Designing an antibody Fv against a Streptomyces response regulator

The target, a response regulator transcription factor from Streptomyces, poses a problem of mixed chemistry. Its site spans helices and loops where acidic and polar side chains lie beside leucines and aromatic rings, so a binder must cover greasy surface while giving partners to the polar groups it takes out of water. All structures and binding changes here are computed rather than measured, and reflect how a predictive model judges each mutant's interface.

Target sequence: MRRTGELTPAERDVLCLLGAGLSNAEIADQLYLSAGTVKAHISRILTRTGCATRVQAAVLAHEAGLLTNRWALP

Starting design: VH: EVQLVESGGGLVQPGGSLRLSCAASGFTLSDYGMHWVRQSPGKGLEWVARIRPGNGDTRYADSVKGRFTISADTSKNTAYLQMNSLRAEDTAIYYCSRNLGPINLGFGYWGQGTLVTVSS VL: DIQMTQSPILLSASVGDRVTITCRASQDINIFLAWYQQRTNGSPRLLIYSASNLASGVPSRFSGSRSGTDFTLTISSLQPEDEADYYCQQLILPPYTFGAGTKVEIK

In silico complex, binder last:
């Protein structure tokens, strides 16, 4: 459960959208980021959460309840 | 209280130019996506352009690309739409709008609109 | 560009009726769909974001749902103040296209 507690706000946003099934380009557009920045965030998310793959990170987003709130606003 | 107030609309001849302003209050402009949306009887609601003032990210509808420029002055908390080479089909009420939050989920705040008429 | 096909164009209903407005996207937009209300001489007002989330200050009689690329706005019990135009908008990729609108009239 606490595997997502170490993420920055930006990393949590990326993880949420990744779990929703968005492509890197779609994530970038939603967050007003470059595709390169999104790729870097995903790499850091995998490292910090201990996920080996994008699919594992998507499952983590679901288990952490990020998808049940859909897209929480700040 | 979040408020957006558009200004700068008016009557202009085809080929002319106008600059629209969107004065924002109640929030820091650089933290949100800002959009221009226009509305006309013939085309309904049409998204025109966006800017994220904090990083300068801009996007345009193909119908205005190369003719319109969206910009922001964060010191004045104001967004702008510079409209050049205006055409009759650009006639519309122009709204500025802010995303509901810092990401692009919905347009949560709208101004009252400013009318642009392009006619000979 | 992603086209948003909205139906019906005109809906006439009585106070208290359940009203349903549909919007279909020409391609997958995930949940990134918003609904707006626009009263006569007013600006658009956000009702629903992310397909199903009620915006702050919007009455609970409004709800949104998704089935694939089909999206529905429902007003569970139409009120006189709900007479307005309603628009959907996709927000997955620019240009962020709107539906053509649905006019809801009280008969």
């Amino acid at each position: 459960m606490r595997r997502t507690g170490e993420l920055t706000p930006a990393e949590r946003d990326v993880l949420c959208l990744l779990g929703a099934g968005l492509s890197n380009a779609e994530i970038a557009d939603q967050l007003y980021l470059s595709a390169g920045t999104v790729k870097a965030h995903i790499s850091r998310i995998l490292t910090r959460t201990g996920c080996a793959t994008r699919v594992q990170a998507a499952v983590l987003a679901h288990e952490a309840g990020l998808l049940t709130n859909r897209w929480a606003l700040p | 209280e979040v408020q957006l107030v558009e200004s700068g609309g008016g009557l202009v001849q085809p080929g002319g130019s106008l600059r629209l302003s969107c004065a924002a209050s109640g929030f820091t402009l650089s933290d949100y996506g800002m959009h221009w949306v226009r509305q006309s009887p013939g085309k309904g609601l049409e998204w025109v352009a966006r800017i994220r003032p904090g990083n300068g990210d801009t996007r345009y509808a193909d119908s205005v690309k190369g003719r319109f420029t969206i910009s922001a002055d964060t010191s004045k908390n104001t967004a702008y739409l510079q409209m050049n080479s205006l055409r009759a089909e650009d006639t519309a009420i122009y709204y500025c709008s802010r995303n509901l939050g810092p990401i692009n989920l919905g347009f949560g705040y709208w101004g009252q609109g400013t009318l642009v008429t392009v006619s000979s | 560009d992603i086209q948003m096909t909205q139906s019906p164009i005109l809906l006439s209903a009585s106070v208290g009726d359940r009203v349903t407005i549909t919007c279909r996207a020409s391609q997958d937009i995930n949940i990134f769909l918003a609904w707006y209300q626009q009263r006569t001489n007013g600006s658009p007002r956000l009702l629903i974001y992310s397909a199903s989330n009620l915006a702050s200050g919007v009455p609970s009689r409004f709800s949104g749902s998704r089935s694939g690329t089909d999206f529905t706005l429902t007003i569970s019990s139409l009120q006189p103040e709900d007479e307005a135009d309603y628009y959907c908008q996709q927000l997955i990729l620019p240009p962020y296209t709107f539906g053509a609108g649905t006019k809801v009239e009280i008969k």

Numbering is sequential along each chain. Binder residues carry VH or VL, and unprefixed residues belong to the target. At the start, VH surrounds Y32 and reaches W71, VL covers L22 and E26, and both meet D29 and Q30. Each mutant is made from the parent, the best design so far, and compared with it.

Mutant 1. VH D57Y replaces a CDR-H2 aspartate that grazes Y32, and VL P94T replaces a CDR-L3 proline resting on D29. The mutant is predicted to bind better and becomes the parent. The new tyrosine lies against Y32 and L33, while the threonine hydrogen-bonds to D29 through both backbone and side chain. Either the added nonpolar cover or the new partners for the acid could explain the gain.

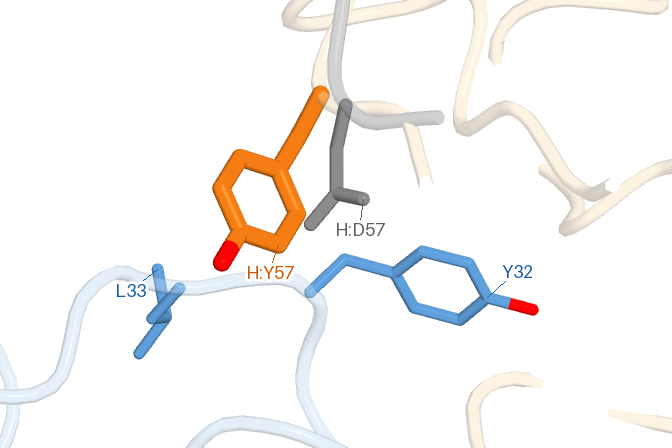
VH D57Y beside Y32 and L33, with the old side chain gray, the new one orange and target residues blue. Throughout, dashed lines are the polar contacts of just the one model drawn; only those that persist from model to model count as bonds in the text.

Mutant 2. VH G33R, VL F32Y and VL N53L alter a CDR-H1 glycine brushing Y32, a CDR-L1 ring against L22 and Q30, and a CDR-L2 asparagine just reaching A72. Predicted binding is about the same, so the parent stays. Arginine leans on Y32, tyrosine keeps the old ring's contacts, and leucine finds no lasting partner. The extra hydroxyl appears to add little.

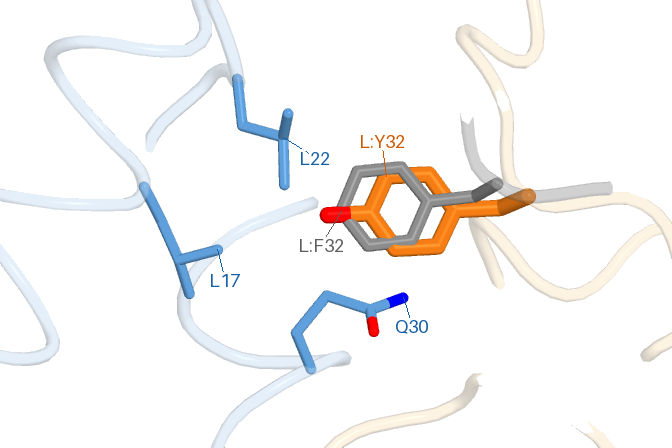
VL F32Y with target L17, L22 and Q30.

Mutant 3. VH Y57D removes the ring from Y32 and L33, and VL Y96W replaces a CDR-L3 tyrosine that hydrogen-bonds to D29. This pair is predicted to bind worse and is dropped. Aspartate still meets Y32 but misses L33, and tryptophan touches D29 without bonding to it. Either loss could be responsible.

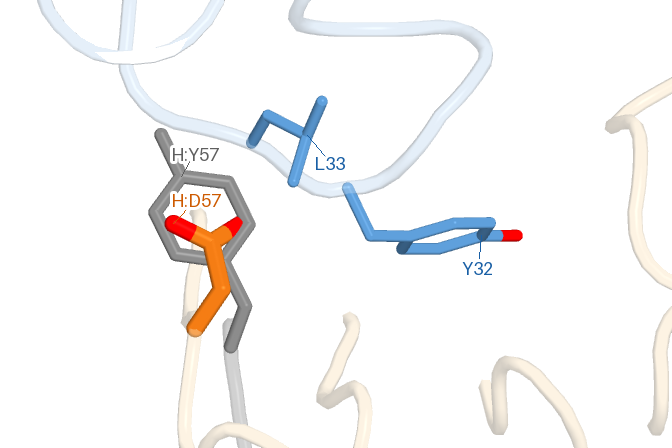
VH Y57D with target Y32 and L33.

Mutant 4. VH Y57W and VL Y96K change the same tyrosines, the first against Y32 and L33 and the second bonded to D29. The prediction is essentially unchanged, and neither edit is kept. Tryptophan settles on S34, and lysine forms a salt bridge with D29. Unlike mutant 3, this one retains a large ring and a polar partner for the acid, which may be why it holds level.

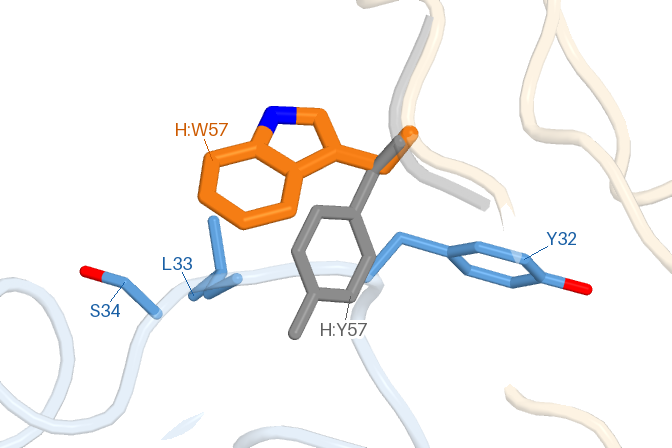
VH Y57W with target Y32, L33 and S34.

Mutant 5. VH R52H changes a CDR-H2 arginine lying on Y32, VH P53A a neighbour with no stable contact, and VH L105P a CDR-H3 leucine now only skimming W71 and L73. Predicted to bind better, this becomes the parent. Histidine stays on Y32, while alanine and proline make no lasting contact. VL T94 gains packing against D29, but VH N104 loses hydrogen bonds to Q30 and Y32. The contacts do not explain the gain, though moving prolines may alter loop shape.

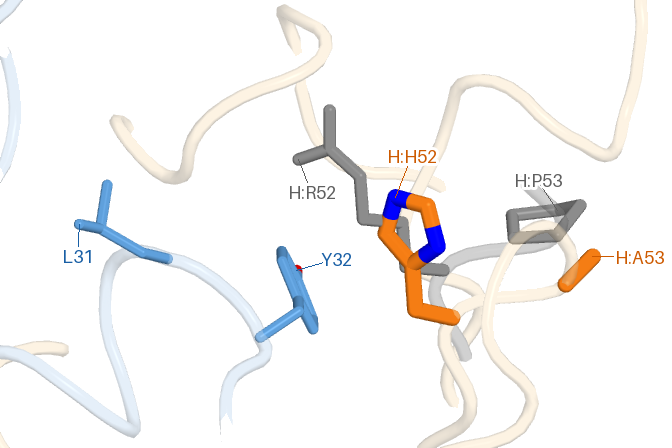
VH R52H and VH P53A with target L31 and Y32.

Mutant 6. VH G33A adds a methyl where glycine hardly reaches Y32, and VH R59K swaps a CDR-H2 arginine salt-bridged to D29. The result is predicted to bind better, and both edits carry forward. Alanine now sits against Y32, and lysine preserves the bridge. The methyl plausibly fills a small gap, but arginine also reached Y32 in mutant 2 without a net gain, so the lysine may matter too.

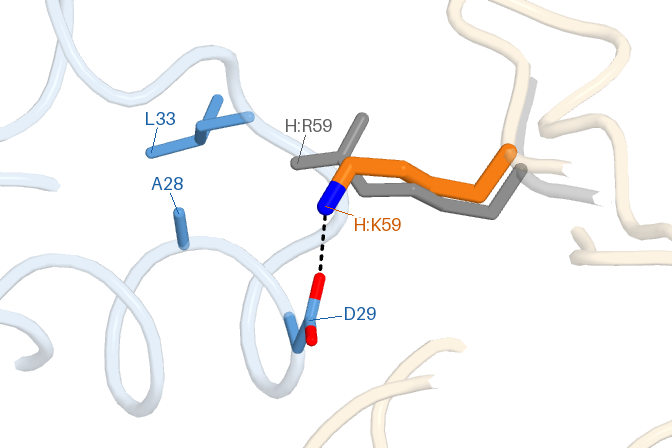
VH R59K with target A28, D29 and L33.

Mutant 7. VH Y57R replaces the ring now on L33 and S34, and VL S50L a CDR-L2 serine grazing W71. VL I92H changes a CDR-L3 residue that covers L22 and E26 and bonds to Q30 through its backbone. The mutant is predicted to bind far worse and is discarded. Arginine keeps the ring's contacts and leucine reaches W71, but histidine retains only E26. VH K59 also loses its salt bridge and VL L93 its packing, suggesting a disturbed grip on the helix carrying D29.

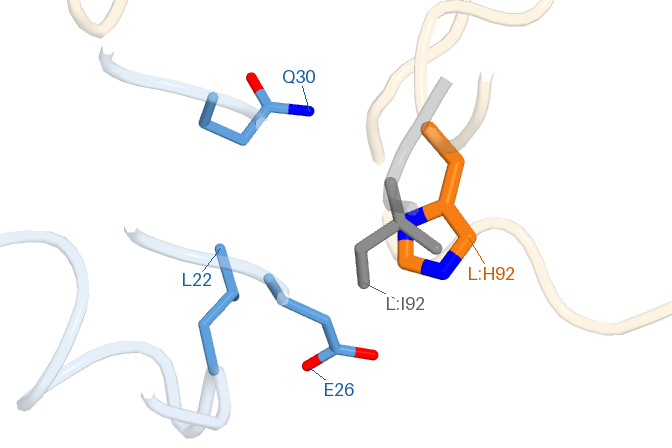
VL I92H with target L22, E26 and Q30.

Mutant 8. VH K59N removes a charge paired with D29, and VL I31Y replaces a CDR-L1 isoleucine against L73. Predicted binding is worse, so the parent stands. Asparagine scarcely reaches D29, and tyrosine lies on P74 instead of L73. The missing salt bridge is a likely cost, although the shifted packing may contribute.

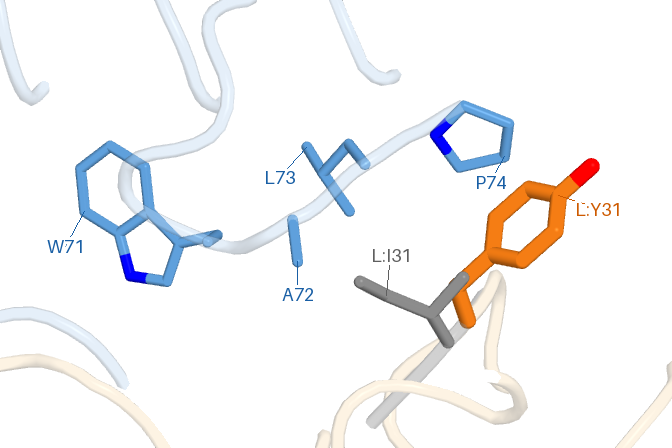
VL I31Y with target W71, A72, L73 and P74.

Mutant 9. VH R50K changes a CDR-H2 arginine that salt-bridges D29, bonds to its backbone and rests on Y32. With it come VH Y57L, at L33 and S34, and VH P105I, at the fringe of Q30 and W71. The combination is predicted to bind far worse and is set aside. Leucine keeps the ring's contacts and isoleucine remains peripheral. Lysine holds the bridge and Y32 but loses the backbone bond, and VL I92 loses its bond to Q30. Arginine's branched head may supply a geometry that charge alone cannot.

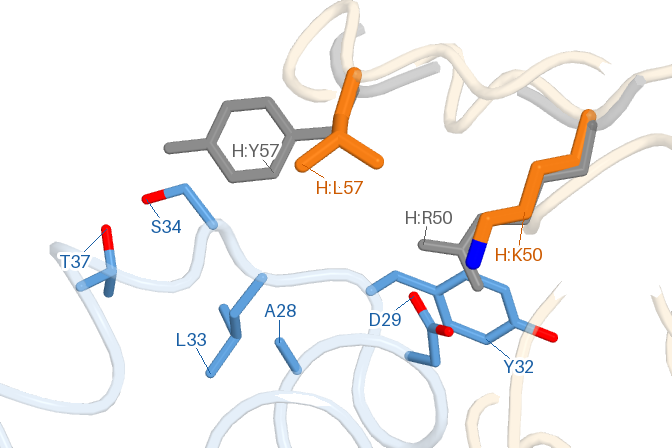
VH Y57L and VH R50K with target D29, Y32, L33 and S34.

Mutant 10. VH A33V enlarges the alanine on Y32, VH N99M replaces a CDR-H3 amide hydrogen-bonded to Y32, and VL F32L removes the ring spanning L22, Q30 and W71. Far worse binding is predicted, and the parent remains. Valine still touches Y32, but methionine makes no hydrogen bond, leucine misses L22, and VH I103 leaves W71. Depriving Y32 of a polar partner while thinning the nonpolar cover probably accounts for the drop.

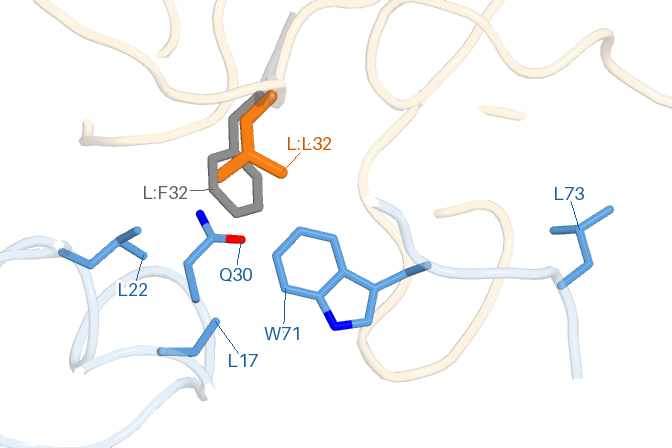
VL F32L with target L22, Q30 and W71.

Mutant 11. VH I103V shortens a CDR-H3 side chain on W71, and VL N30D replaces a CDR-L1 amide bonded to the backbone of A20. This mutant is predicted to bind worse and is not kept. Valine meets R70 instead, and aspartate only grazes A20. Aspartate cannot donate a hydrogen bond to a backbone carbonyl, which may matter alongside the lost W71 contact.

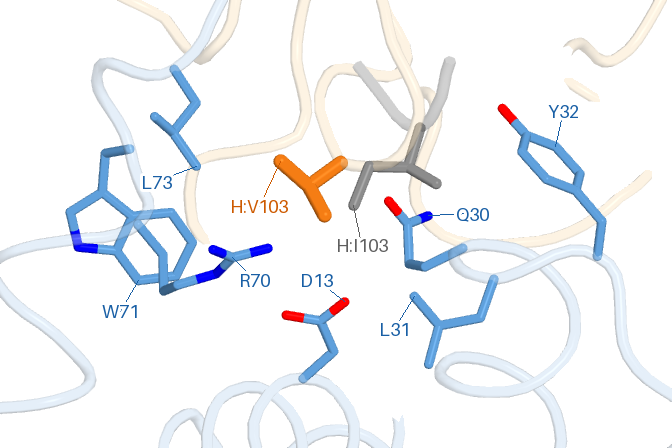
VH I103V with target R70, W71 and L73.

Mutant 12. VH H52W enlarges a ring on Y32, VH P102Y replaces a CDR-H3 proline brushing Y32, and VL S50L changes the serine at the edge of W71. The mutant is predicted to bind better and takes over as parent. Tryptophan stays on Y32, while tyrosine covers L31 and Y32 and hydrogen-bonds to D13. The leucine has no stable contact, so the aromatic edits are the likelier contributors, though neither is tested alone.

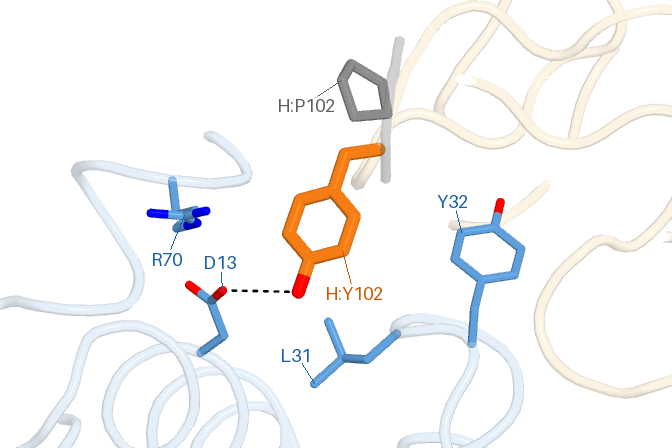
VH P102Y with target D13, L31, Y32 and R70.

Mutant 13. VH Y57S removes the ring on L33, and VH Y102P the ring linking D13, L31 and Y32. VH I103T changes a residue holding W71 by packing and a backbone hydrogen bond. The trio is predicted to bind worse and is dropped. Serine touches Y32, proline only skims Q30 and Y32, and threonine meets R70 and W71 without the bond. These losses are consistent with the tyrosines doing useful work.

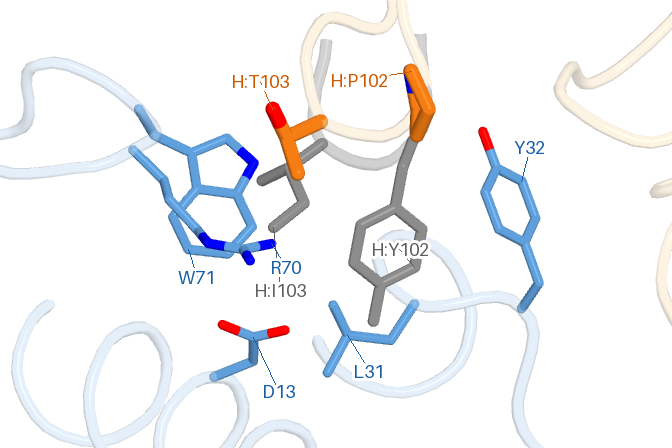
VH Y102P and VH I103T with target D13, L31, Y32, R70 and W71.

Mutant 14. VH N55F replaces a CDR-H2 amide bonded to the backbone of Y32, VL F32N the ring on L22, Q30 and W71, and VL L91T a CDR-L3 residue whose backbone bonds to Q30. Predicted binding is far worse, leaving the parent in place. The mutant cannot be placed reliably on the target, so its contacts are unknown. Losing both a hydrogen bond and a broad nonpolar surface is a possible cause.

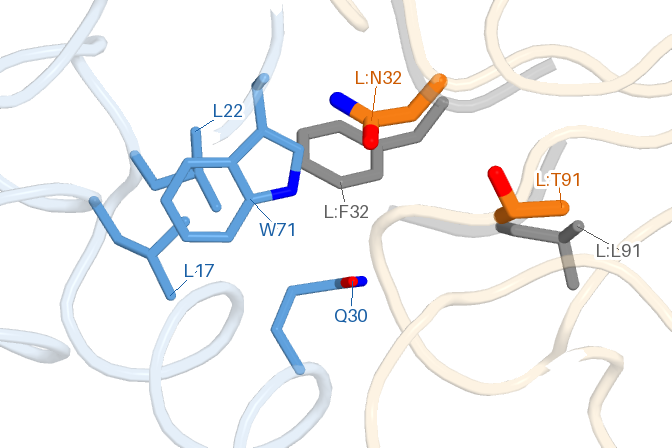
VL F32N and VL L91T laid onto the parent's pose, with target L17, L22, Q30 and W71.

Mutant 15. VH A33G takes the methyl off Y32, VH N55F replaces the amide bonded to that residue's backbone, and VL L50N changes a leucine with no regular partner. This too is predicted to bind far worse and is discarded. Glycine hardly reaches Y32, and the other new residues make no steady contact. VH Y102 loses D13 and Y32, and VL I92 its bond to Q30. New hydrogen bonds from VH H35 and VL Y96 apparently cannot make up for a loosened enclosure around Y32.

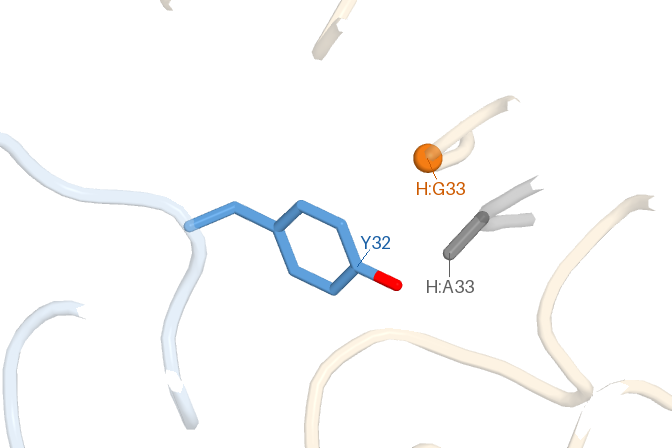
VH A33G with target Y32.

Mutant 16. VH I103Y changes the residue holding W71, and VL I92T the one covering L22 and E26 and bonded to Q30. The mutant is predicted to bind about as well as the parent, which stays. Tyrosine keeps the hold on W71 and adds packing and hydrogen bonds at D13 and R70, but VH Y102 loses its own bond to D13. Threonine keeps only the backbone bond to Q30. Gains and losses may simply cancel.

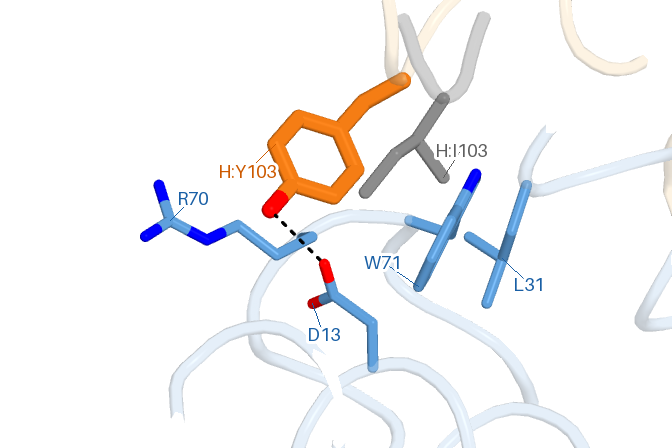
VH I103Y with target D13, L31, R70 and W71.

Mutant 17. VH I103L reshapes the side chain on W71, and VL L93E replaces a CDR-L3 leucine against A25 and E26. Worse binding is predicted, and neither edit survives. The new leucine touches L31 and W71 but lacks the backbone bond, and glutamate sits close to E26. Repulsion between the acids is a likely cost, possibly compounded by the missing bond.

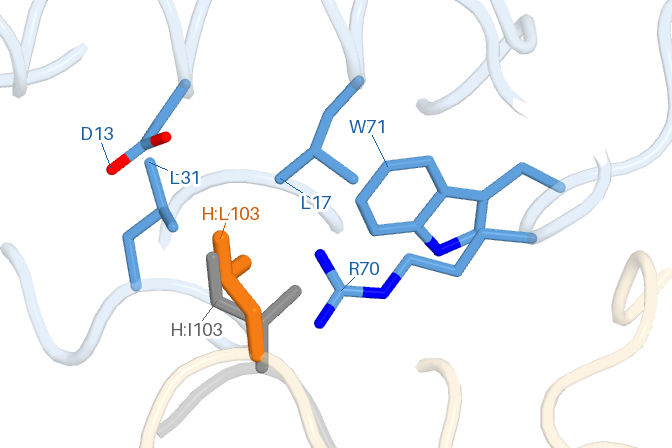
VH I103L with target L31, R70 and W71.

Mutant 18. VH W52V shrinks the side chain on Y32, VH P105A replaces a proline grazing Q30, and VL I31Y changes the isoleucine against W71 and L73. The mutant is predicted to bind far worse and is rejected. Valine still meets Y32, but alanine only brushes L73 and tyrosine only brushes W71. The binder shifts, VH Y102 leaves L31 and Y32, and VL I92 loses its bond to Q30. Some of the replaced residues probably help seat the loops.

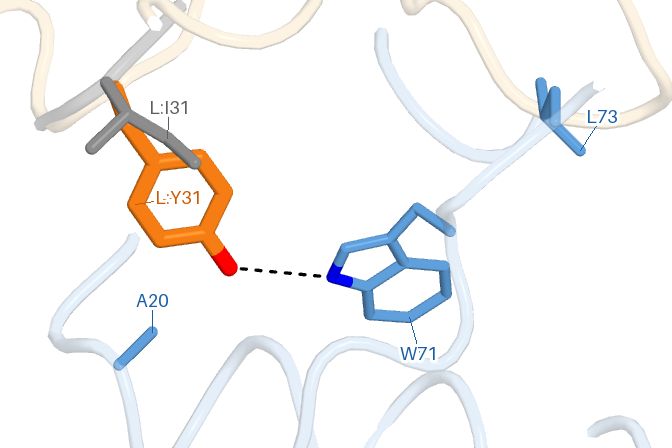
VL I31Y with target A20, W71 and L73.

The best design overall is mutant 12, which is predicted to bind far better than the start and has a confidently modelled interface. Its VH carries G33A, R52W, P53A, D57Y, R59K, P102Y and L105P, and its VL carries S50L and P94T.

Final design: VH: EVQLVESGGGLVQPGGSLRLSCAASGFTLSDYAMHWVRQSPGKGLEWVARIWAGNGYTKYADSVKGRFTISADTSKNTAYLQMNSLRAEDTAIYYCSRNLGYINPGFGYWGQGTLVTVSS VL: DIQMTQSPILLSASVGDRVTITCRASQDINIFLAWYQQRTNGSPRLLIYLASNLASGVPSRFSGSRSGTDFTLTISSLQPEDEADYYCQQLILTPYTFGAGTKVEIK

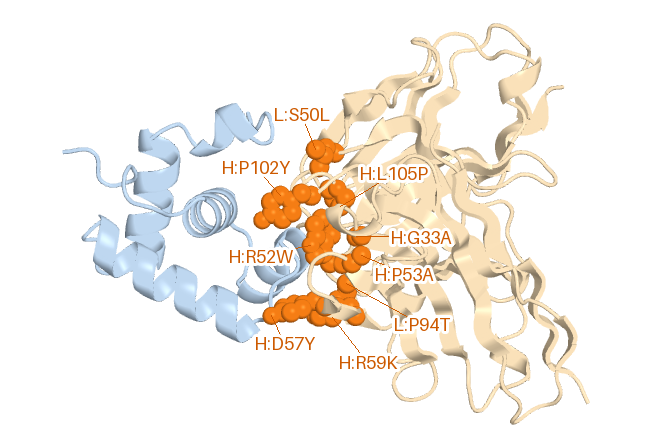
The whole final complex, with the target pale blue, the binder pale orange and side chains that differ from the start as orange spheres.

Because every mutant combines edits, the preferences of single positions remain inferences. Around Y32, the predictions favor an enclosure of both rings and amides: tryptophan at VH 52, tyrosine at VH 102 reaching D13, an aromatic at VH 57 near L33, alanine at VH 33, and hydrogen-bonding asparagines at VH 55 and VH 99. At D29 they favor positive charges and hydrogen-bond donors, supplied by VH R50, VH K59 and VL T94.

Across L22, E26 and W71, they favor nonpolar cover from VL I31, VL F32, VL L93 and VH I103, supported by the VL N30 amide at A20 and backbone bonds from VL L91 and VL I92 to Q30. The VL I92 bond disappears in several of the largest predicted setbacks, even when the edits lie elsewhere. The predictions argue against placing an acid beside E26, stripping polar partners from D29 or Y32, and shrinking the rings that cover the site.